The target was a helix-turn-helix domain protein from Clostridium perfringens.

Target sequence: MNERLKKIRESLNLTQEEFANKLGLGRSTIAGFESGRIIQDRTIKTICKTFKINENWFKTGEGDMYISLSDSSQFNEILAEWLVDSNPLTKETLMLLASLNEEDFKVVSRILKGLVQNK

Starting minibinder sequence: SEFLMALLKAIIKAILSAPSTQEAIRTTKSLITEHEAMKREAQEALKTAGGEERKALREAVAALMSLLRLLRKTLRKFERKARAEAAQ

Structure prediction before any mutation:
Amino acid sequence: MNERLKKIRESLNLTQEEFANKLGLGRSTIAGFESGRIIQDRTIKTICKTFKINENWFKTGEGDMYISLSDSSQFNEILAEWLVDSNPLTKETLMLLASLNEEDFKVVSRILKGLVQNK
Amino acid sequence: SEFLMALLKAIIKAILSAPSTQEAIRTTKSLITEHEAMKREAQEALKTAGGEERKALREAVAALMSLLRLLRKTLRKFERKARAEAAQ
Repeated sequence: MNERLKKIRESLNLTQEEFANKLGLGRSTIAGFESGRIIQDRTIKTICKTFKINENWFKTGEGDMYISLSDSSQFNEILAEWLVDSNPLTKETLMLLASLNEEDFKVVSRILKGLVQNK
Repeated sequence: SEFLMALLKAIIKAILSAPSTQEAIRTTKSLITEHEAMKREAQEALKTAGGEERKALREAVAALMSLLRLLRKTLRKFERKARAEAAQ
């Protein structure tokens, strides 16, 4: 479980301090958790709710790290926010993505995955 | 699914093409009405469908329900934005 906490934080590209701040915790608390300190059940639930983590995966390693975004209210919240956003770059980027044919979309998806995963 | 993605892309293009918050509200409401009608038609077709057609219709209804949740949330955000703009 504690190793999976580190995987969550790294998948989000957050430092220990940034991750702790989103949870209302101190950096030293997150460092302690990542070093093997016991994580109380209430804290497990807060982490999973905050970051949309599959609690069974977090506790056991079984299943996917994230809950399905297709059924997530967070997916709808993010996309709705982007659709309403006045930022010209956001509008242009969404329009371009929506206009790609299937083959070009696959290429862009691979590039985006690489950028997100590359640290 | 390909059906979900095709409809989602069309929704994105339609909403982003609106020239103002008020036009975006009208577009989003129209899309809700259209997708509700599509869902009702798919549900009606399910009454007599079997085999692969039944499976495809169930997937279409699920996709339309998901898109309607997105559209209704988007409408609420646009309406909030329009009120904020009117208060300036």

All structures and changes in binding described here were predicted by computation, and none was measured.

## Round 1: position 42

Binder alanine 42, in helix 2 and without steady target contact, was mutated to valine. The variant came out about level in the prediction, and the starting design was retained. Valine made no lasting contact either, so its extra bulk probably had nothing to act on.

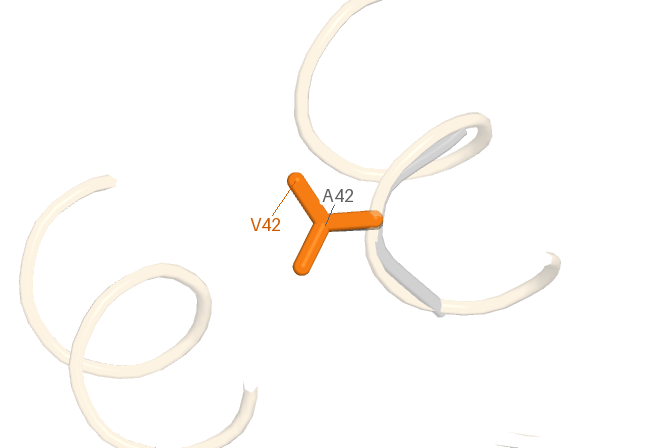
Alanine 42 to valine, with the old binder overlaid on the new pose; old side chains are gray, new ones orange and target residues blue, though none is near enough to appear here. Each close-up shows one of several predicted models, with close polar atoms joined by dashes; the text goes by what most predictions agree on, which may be fewer bonds.

## Round 2: positions 58 and 62

Two helix 3 mutations came together, arginine 58 to isoleucine and alanine 62 to isoleucine. Neither old residue had touched the target consistently. The pair came out ahead in the prediction and became the best design so far.

Ile58 rested against target Phe51, and Ile62 against target Lys52 and Tyr66. Binder Gln43 also gained contacts with target Leu12 and Asn13 and a hydrogen bond to the Ser11 backbone. The isoleucines probably gave those aromatic rings a hydrophobic partner, though this round could not separate their contributions.

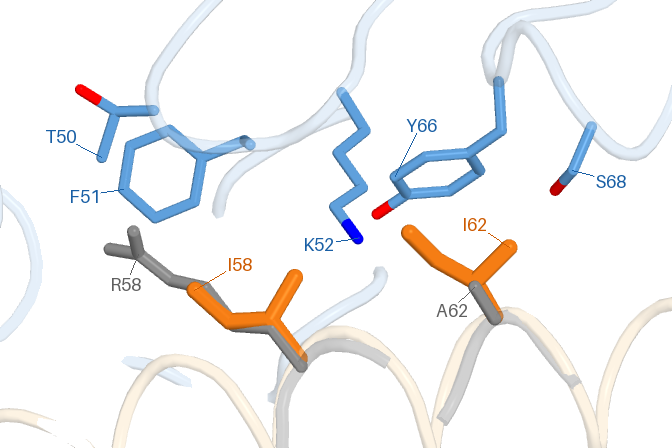
Arginine 58 to isoleucine and alanine 62 to isoleucine near target Phe51, Lys52 and Tyr66, with the old binder overlaid on the new pose.

## Round 3: position 69

Arginine 69 to alanine shortened a helix 3 residue that had formed a salt bridge with target Asp64 and touched target Leu69. The prediction put it roughly even with the best design so far, and it was not kept. Alanine only grazed target Asn76, and binder Met65 lost contact with target Ser11. The salt bridge apparently added little.

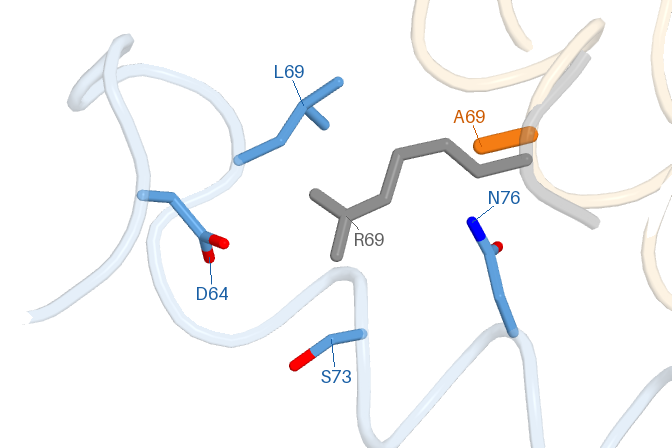
Arginine 69 to alanine, with target Asp64, Leu69, Ser73 and Asn76.

## Round 4: position 12

In helix 1, isoleucine 12 was mutated to tyrosine. The isoleucine had nestled among target Leu83, Leu94 and Ala98. This variant came out far behind in the prediction and was dropped. It could not be placed reliably on the target, so its contacts were unknown. A large ring with a polar hydroxyl may have been too much for this aliphatic patch.

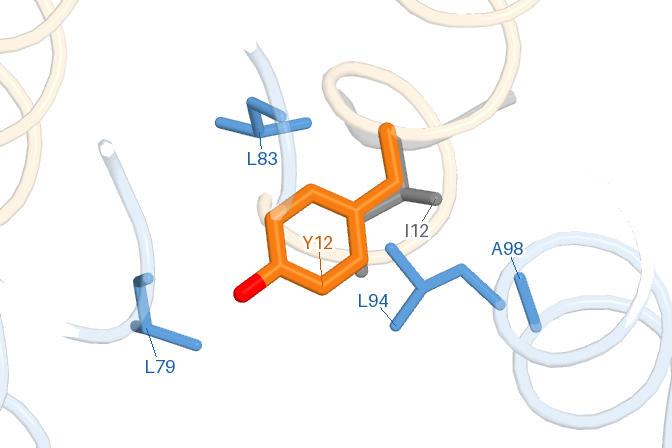
Isoleucine 12 to tyrosine, with target Leu79, Leu83, Leu94 and Ala98.

## Round 5: positions 70 and 73

Leucine 70 to tyrosine was paired with lysine 73 to methionine in helix 3. Both old residues had touched target Asn76 and Ala80; the leucine also met Leu79, and the lysine formed a salt bridge with Glu77. In the prediction the pair fell far behind, and it was discarded. No dependable bound structure emerged. Crowding by tyrosine, loss of the charge pair, or both could have been responsible.

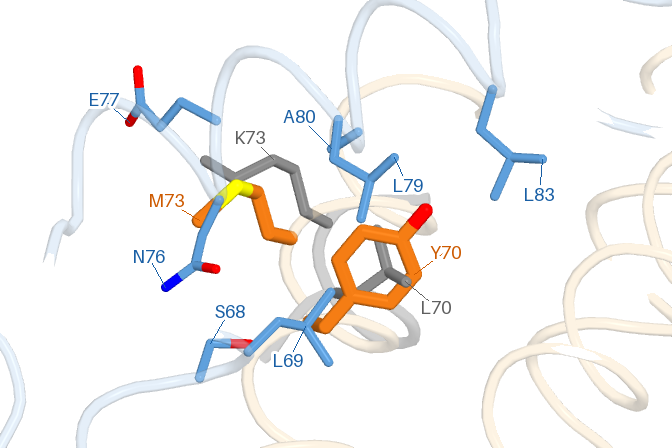
Leucine 70 to tyrosine and lysine 73 to methionine, with target Asn76, Glu77, Leu79 and Ala80.

## Round 6: position 62

Isoleucine 62 to alanine restored the starting residue where the binder had met target Lys52 and Tyr66. The reversal came out behind in the prediction, so Ile62 stayed. Alanine still reached Tyr66 but no longer Lys52. Because binder Ile58 was unchanged, the result showed that Ile62 contributed in its own right, probably by covering more surface.

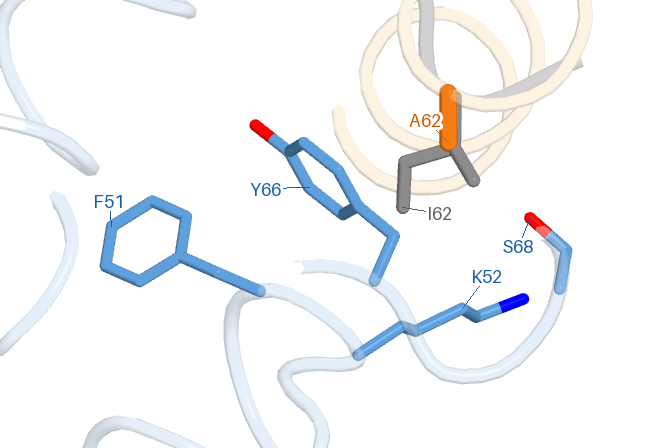
Isoleucine 62 to alanine, with target Phe51, Lys52, Tyr66 and Ser68.

## Round 7: position 70

Binder leucine 70, lying against target Asn76, Leu79 and Ala80, was mutated to asparagine. The prediction placed it behind the best design so far, and leucine was retained.

Asparagine still touched Asn76 and Leu79 and hydrogen-bonded to the Asn76 backbone, but lost Ala80. Binder Glu59 and Met65 also parted from target Lys52 and Ser11, respectively. The hydrogen bond apparently did not repay the lost hydrophobic packing.

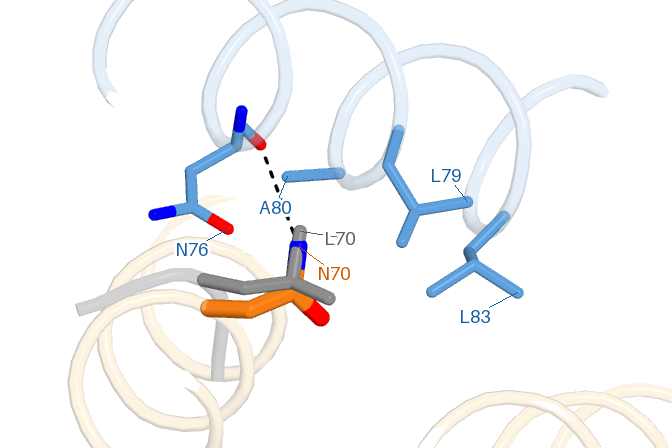
Leucine 70 to asparagine, with target Asn76, Leu79, Ala80 and Leu83.

## Round 8: position 12

Isoleucine 12 to arginine changed the helix 1 residue seated against target Leu83, Leu94 and Ala98. It came out far behind in the prediction and was set aside. As with tyrosine, the binder's placement was uncertain. Burying a charge among leucines is costly, and both results suggested a need for a nonpolar side chain of moderate size.

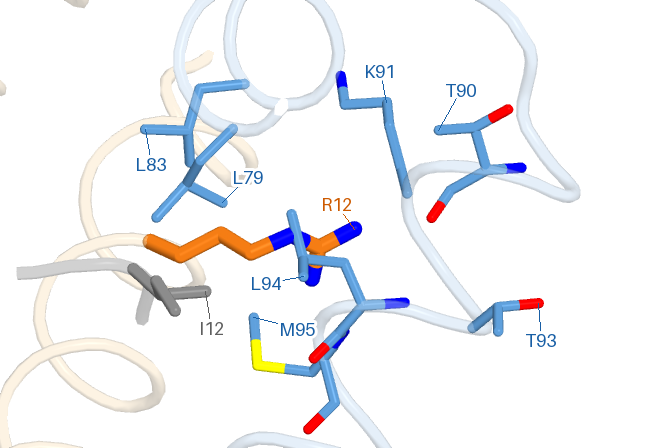
Isoleucine 12 to arginine near target Leu79, Leu83, Leu94 and Met95, with the variant overlaid on the earlier design's pose.

## Round 9: position 78

Phenylalanine 78, which had leaned on target Val84 from helix 3, was mutated to isoleucine. The variant finished behind in the prediction and was not kept. Isoleucine still touched Val84, but binder Lys81 stopped packing against that valine. The broader ring may have supported this end of the interface better.

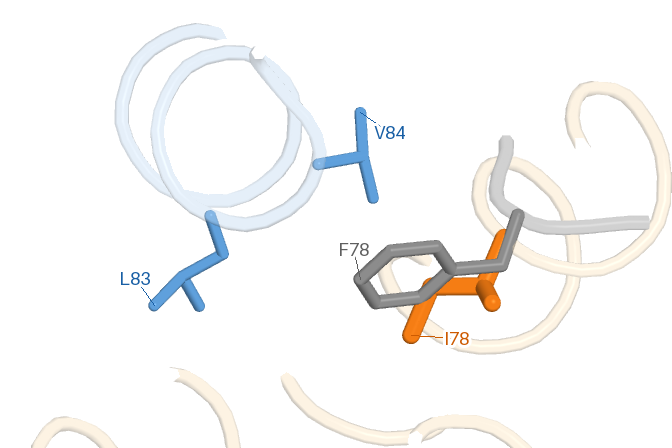
Phenylalanine 78 to isoleucine, with target Leu83 and Val84.

## Round 10: position 8

Leucine 8 to isoleucine altered a helix 1 residue in contact with target Leu79. The two designs came out about even in the prediction, so leucine stayed. Ile8 met target Phe75 instead, while binder Ile12 picked up Leu79, a rearrangement that probably left hydrophobic coverage similar.

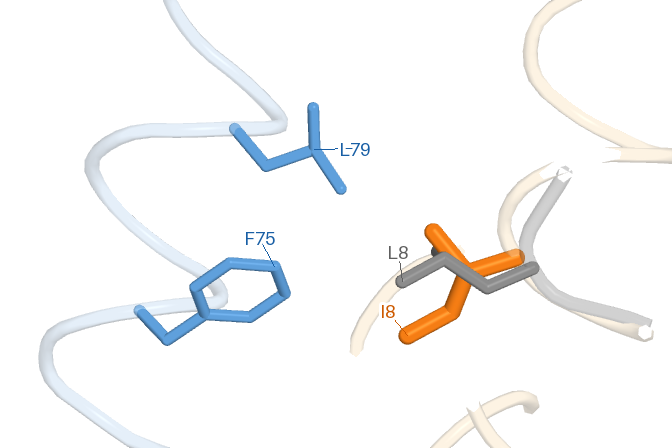
Leucine 8 to isoleucine, with target Phe75 and Leu79.

## Round 11: position 65

In helix 3, methionine 65 had reached target Ser11 and Tyr66 and was mutated to threonine. This came out behind in the prediction, and methionine was kept. Threonine held no steady contact, probably because it was too short to span the gap. Elsewhere, binder Met5 gained contact with target Phe105, and binder Lys77 lost target Val84.

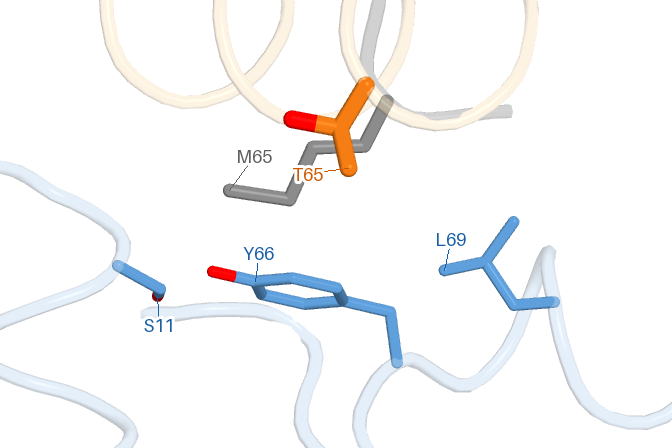
Methionine 65 to threonine, with target Ser11, Tyr66 and Leu69.

## Round 12: positions 8 and 69

Leucine 8 to phenylalanine was combined with arginine 69 to tyrosine. The leucine had touched target Leu79, while the arginine had paired with target Asp64 and rested on target Leu69. The combination landed behind in the prediction, and neither mutation was carried forward.

Phe8 stayed on Leu79, and Tyr69 traded the arginine's partners for target Asn76. Since alanine had been tolerated at 69, the missing salt bridge was an unlikely sole cause. Either ring may have fitted poorly, but the contacts did not reveal which.

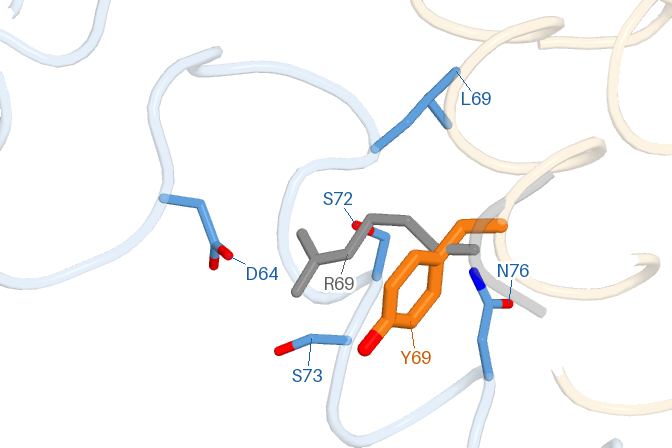
Arginine 69 to tyrosine, with target Asp64, Leu69 and Asn76.

## Round 13: position 9

Lysine 9 to glycine removed a helix 1 side chain that had touched target Ala98 and hydrogen-bonded to the Leu100 backbone. Predicted binding came out about level, and the mutation was not adopted. Glycine merely brushed Ala98, suggesting that the lysine's contacts were dispensable.

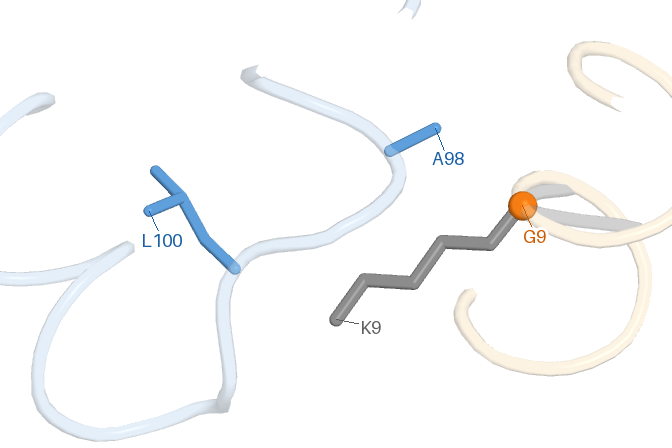
Lysine 9 to glycine, with target Ala98 and Leu100.

## Round 14: position 54

Arginine 54 in helix 3 was mutated to glutamate. The arginine had lain against target Lys22 and hydrogen-bonded to its backbone. The variant came out ahead in the prediction and took over as the best design so far.

Glu54 stayed against Lys22 and formed a salt bridge with it, and binder Leu46 gained contact with the same lysine. Replacing like charges with an attracting pair was the likely benefit.

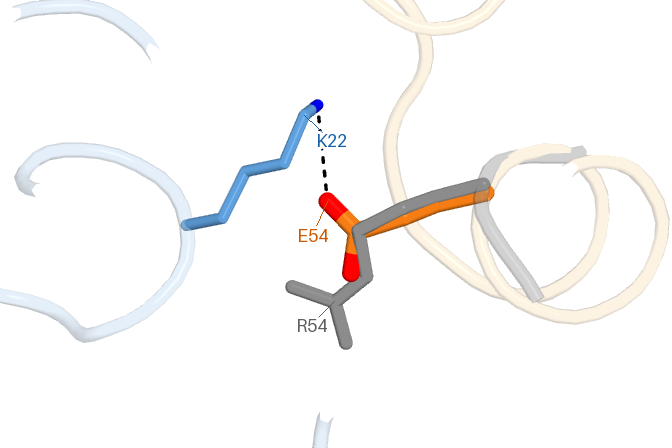
Arginine 54 to glutamate, with target Lys22.

## Round 15: position 4

Leucine 4 to tyrosine changed a helix 1 residue with no consistent target contact. The prediction put this variant ahead, making it the best design so far. Tyrosine only skimmed target Phe75 and Asn76, while binder Met65 gained contact with target Leu69. A small shift in seating may have helped, but these contacts did not clearly explain the gain.

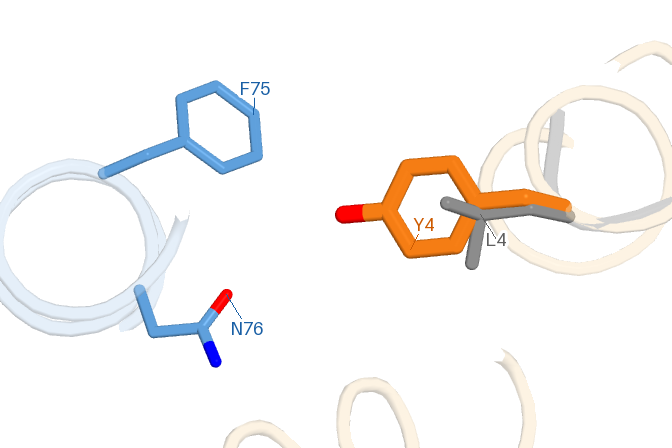
Leucine 4 to tyrosine, with target Phe75 and Asn76.

## Round 16: positions 6 and 55

Alanine 6 to glycine in helix 1 accompanied lysine 55 to serine in helix 3. Neither old residue had steadily engaged the target. The pair came out roughly level in the prediction and was left out. Gly6 made no lasting contact, Ser55 hardly reached target Lys52, and binder Arg69 lost target Leu69. Both positions seemed peripheral.

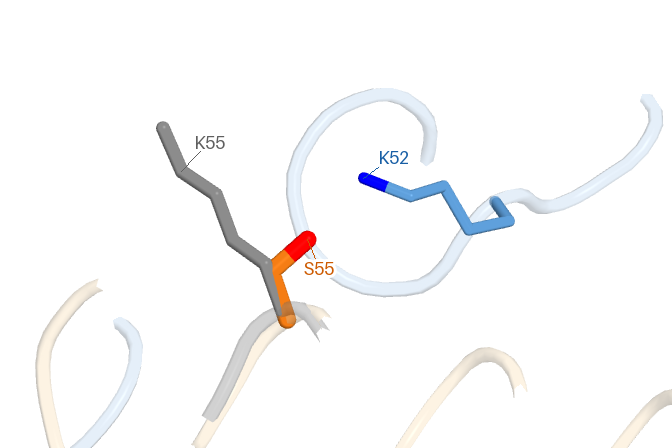
Lysine 55 to serine, with target Lys52.

## The best design overall

The round 15 design ranked highest and came out far ahead of the start in the prediction, with a confidently modelled interface. It carried leucine 4 to tyrosine, arginine 54 to glutamate, arginine 58 to isoleucine and alanine 62 to isoleucine.

Final sequence: SEFYMALLKAIIKAILSAPSTQEAIRTTKSLITEHEAMKREAQEALKTAGGEEEKALIEAVIALMSLLRLLRKTLRKFERKARAEAAQ

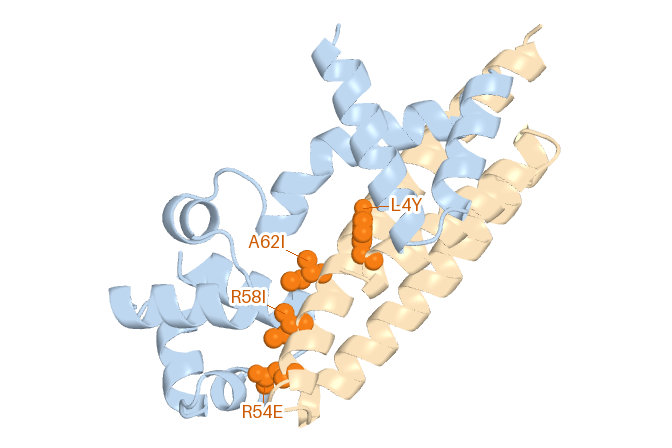
The whole final complex, with the target pale blue, the binder pale orange and side chains that differ from the start as orange spheres.

## What this target wants from a binder

The predictions favored hydrophobic coverage of two target surfaces. On the one spanning Leu79, Leu83, Val84, Leu94 and Ala98, they preferred medium aliphatic side chains at binder positions 12 and 70, and phenylalanine over isoleucine at 78. On the other, around target Phe51, Lys52 and Tyr66, they favored isoleucine at binder position 62 and methionine's reach at 65, alongside Ile58, which was never tested alone.

They also favored a negative charge at binder position 54, facing target Lys22, and, for less clear reasons, tyrosine at 4. Binder Lys73 and Lys77 complemented target Glu77 and Glu81, although their individual value was not established. The mutations tried singly at binder positions 8, 9, 42 and 69 made little difference.

The predictions argued most strongly against a bulky or charged residue at 12 and against Tyr70 combined with Met73. They also disfavored polar asparagine at 70, shorter side chains at 62 or 65, and aromatic rings at 8 and 69 together.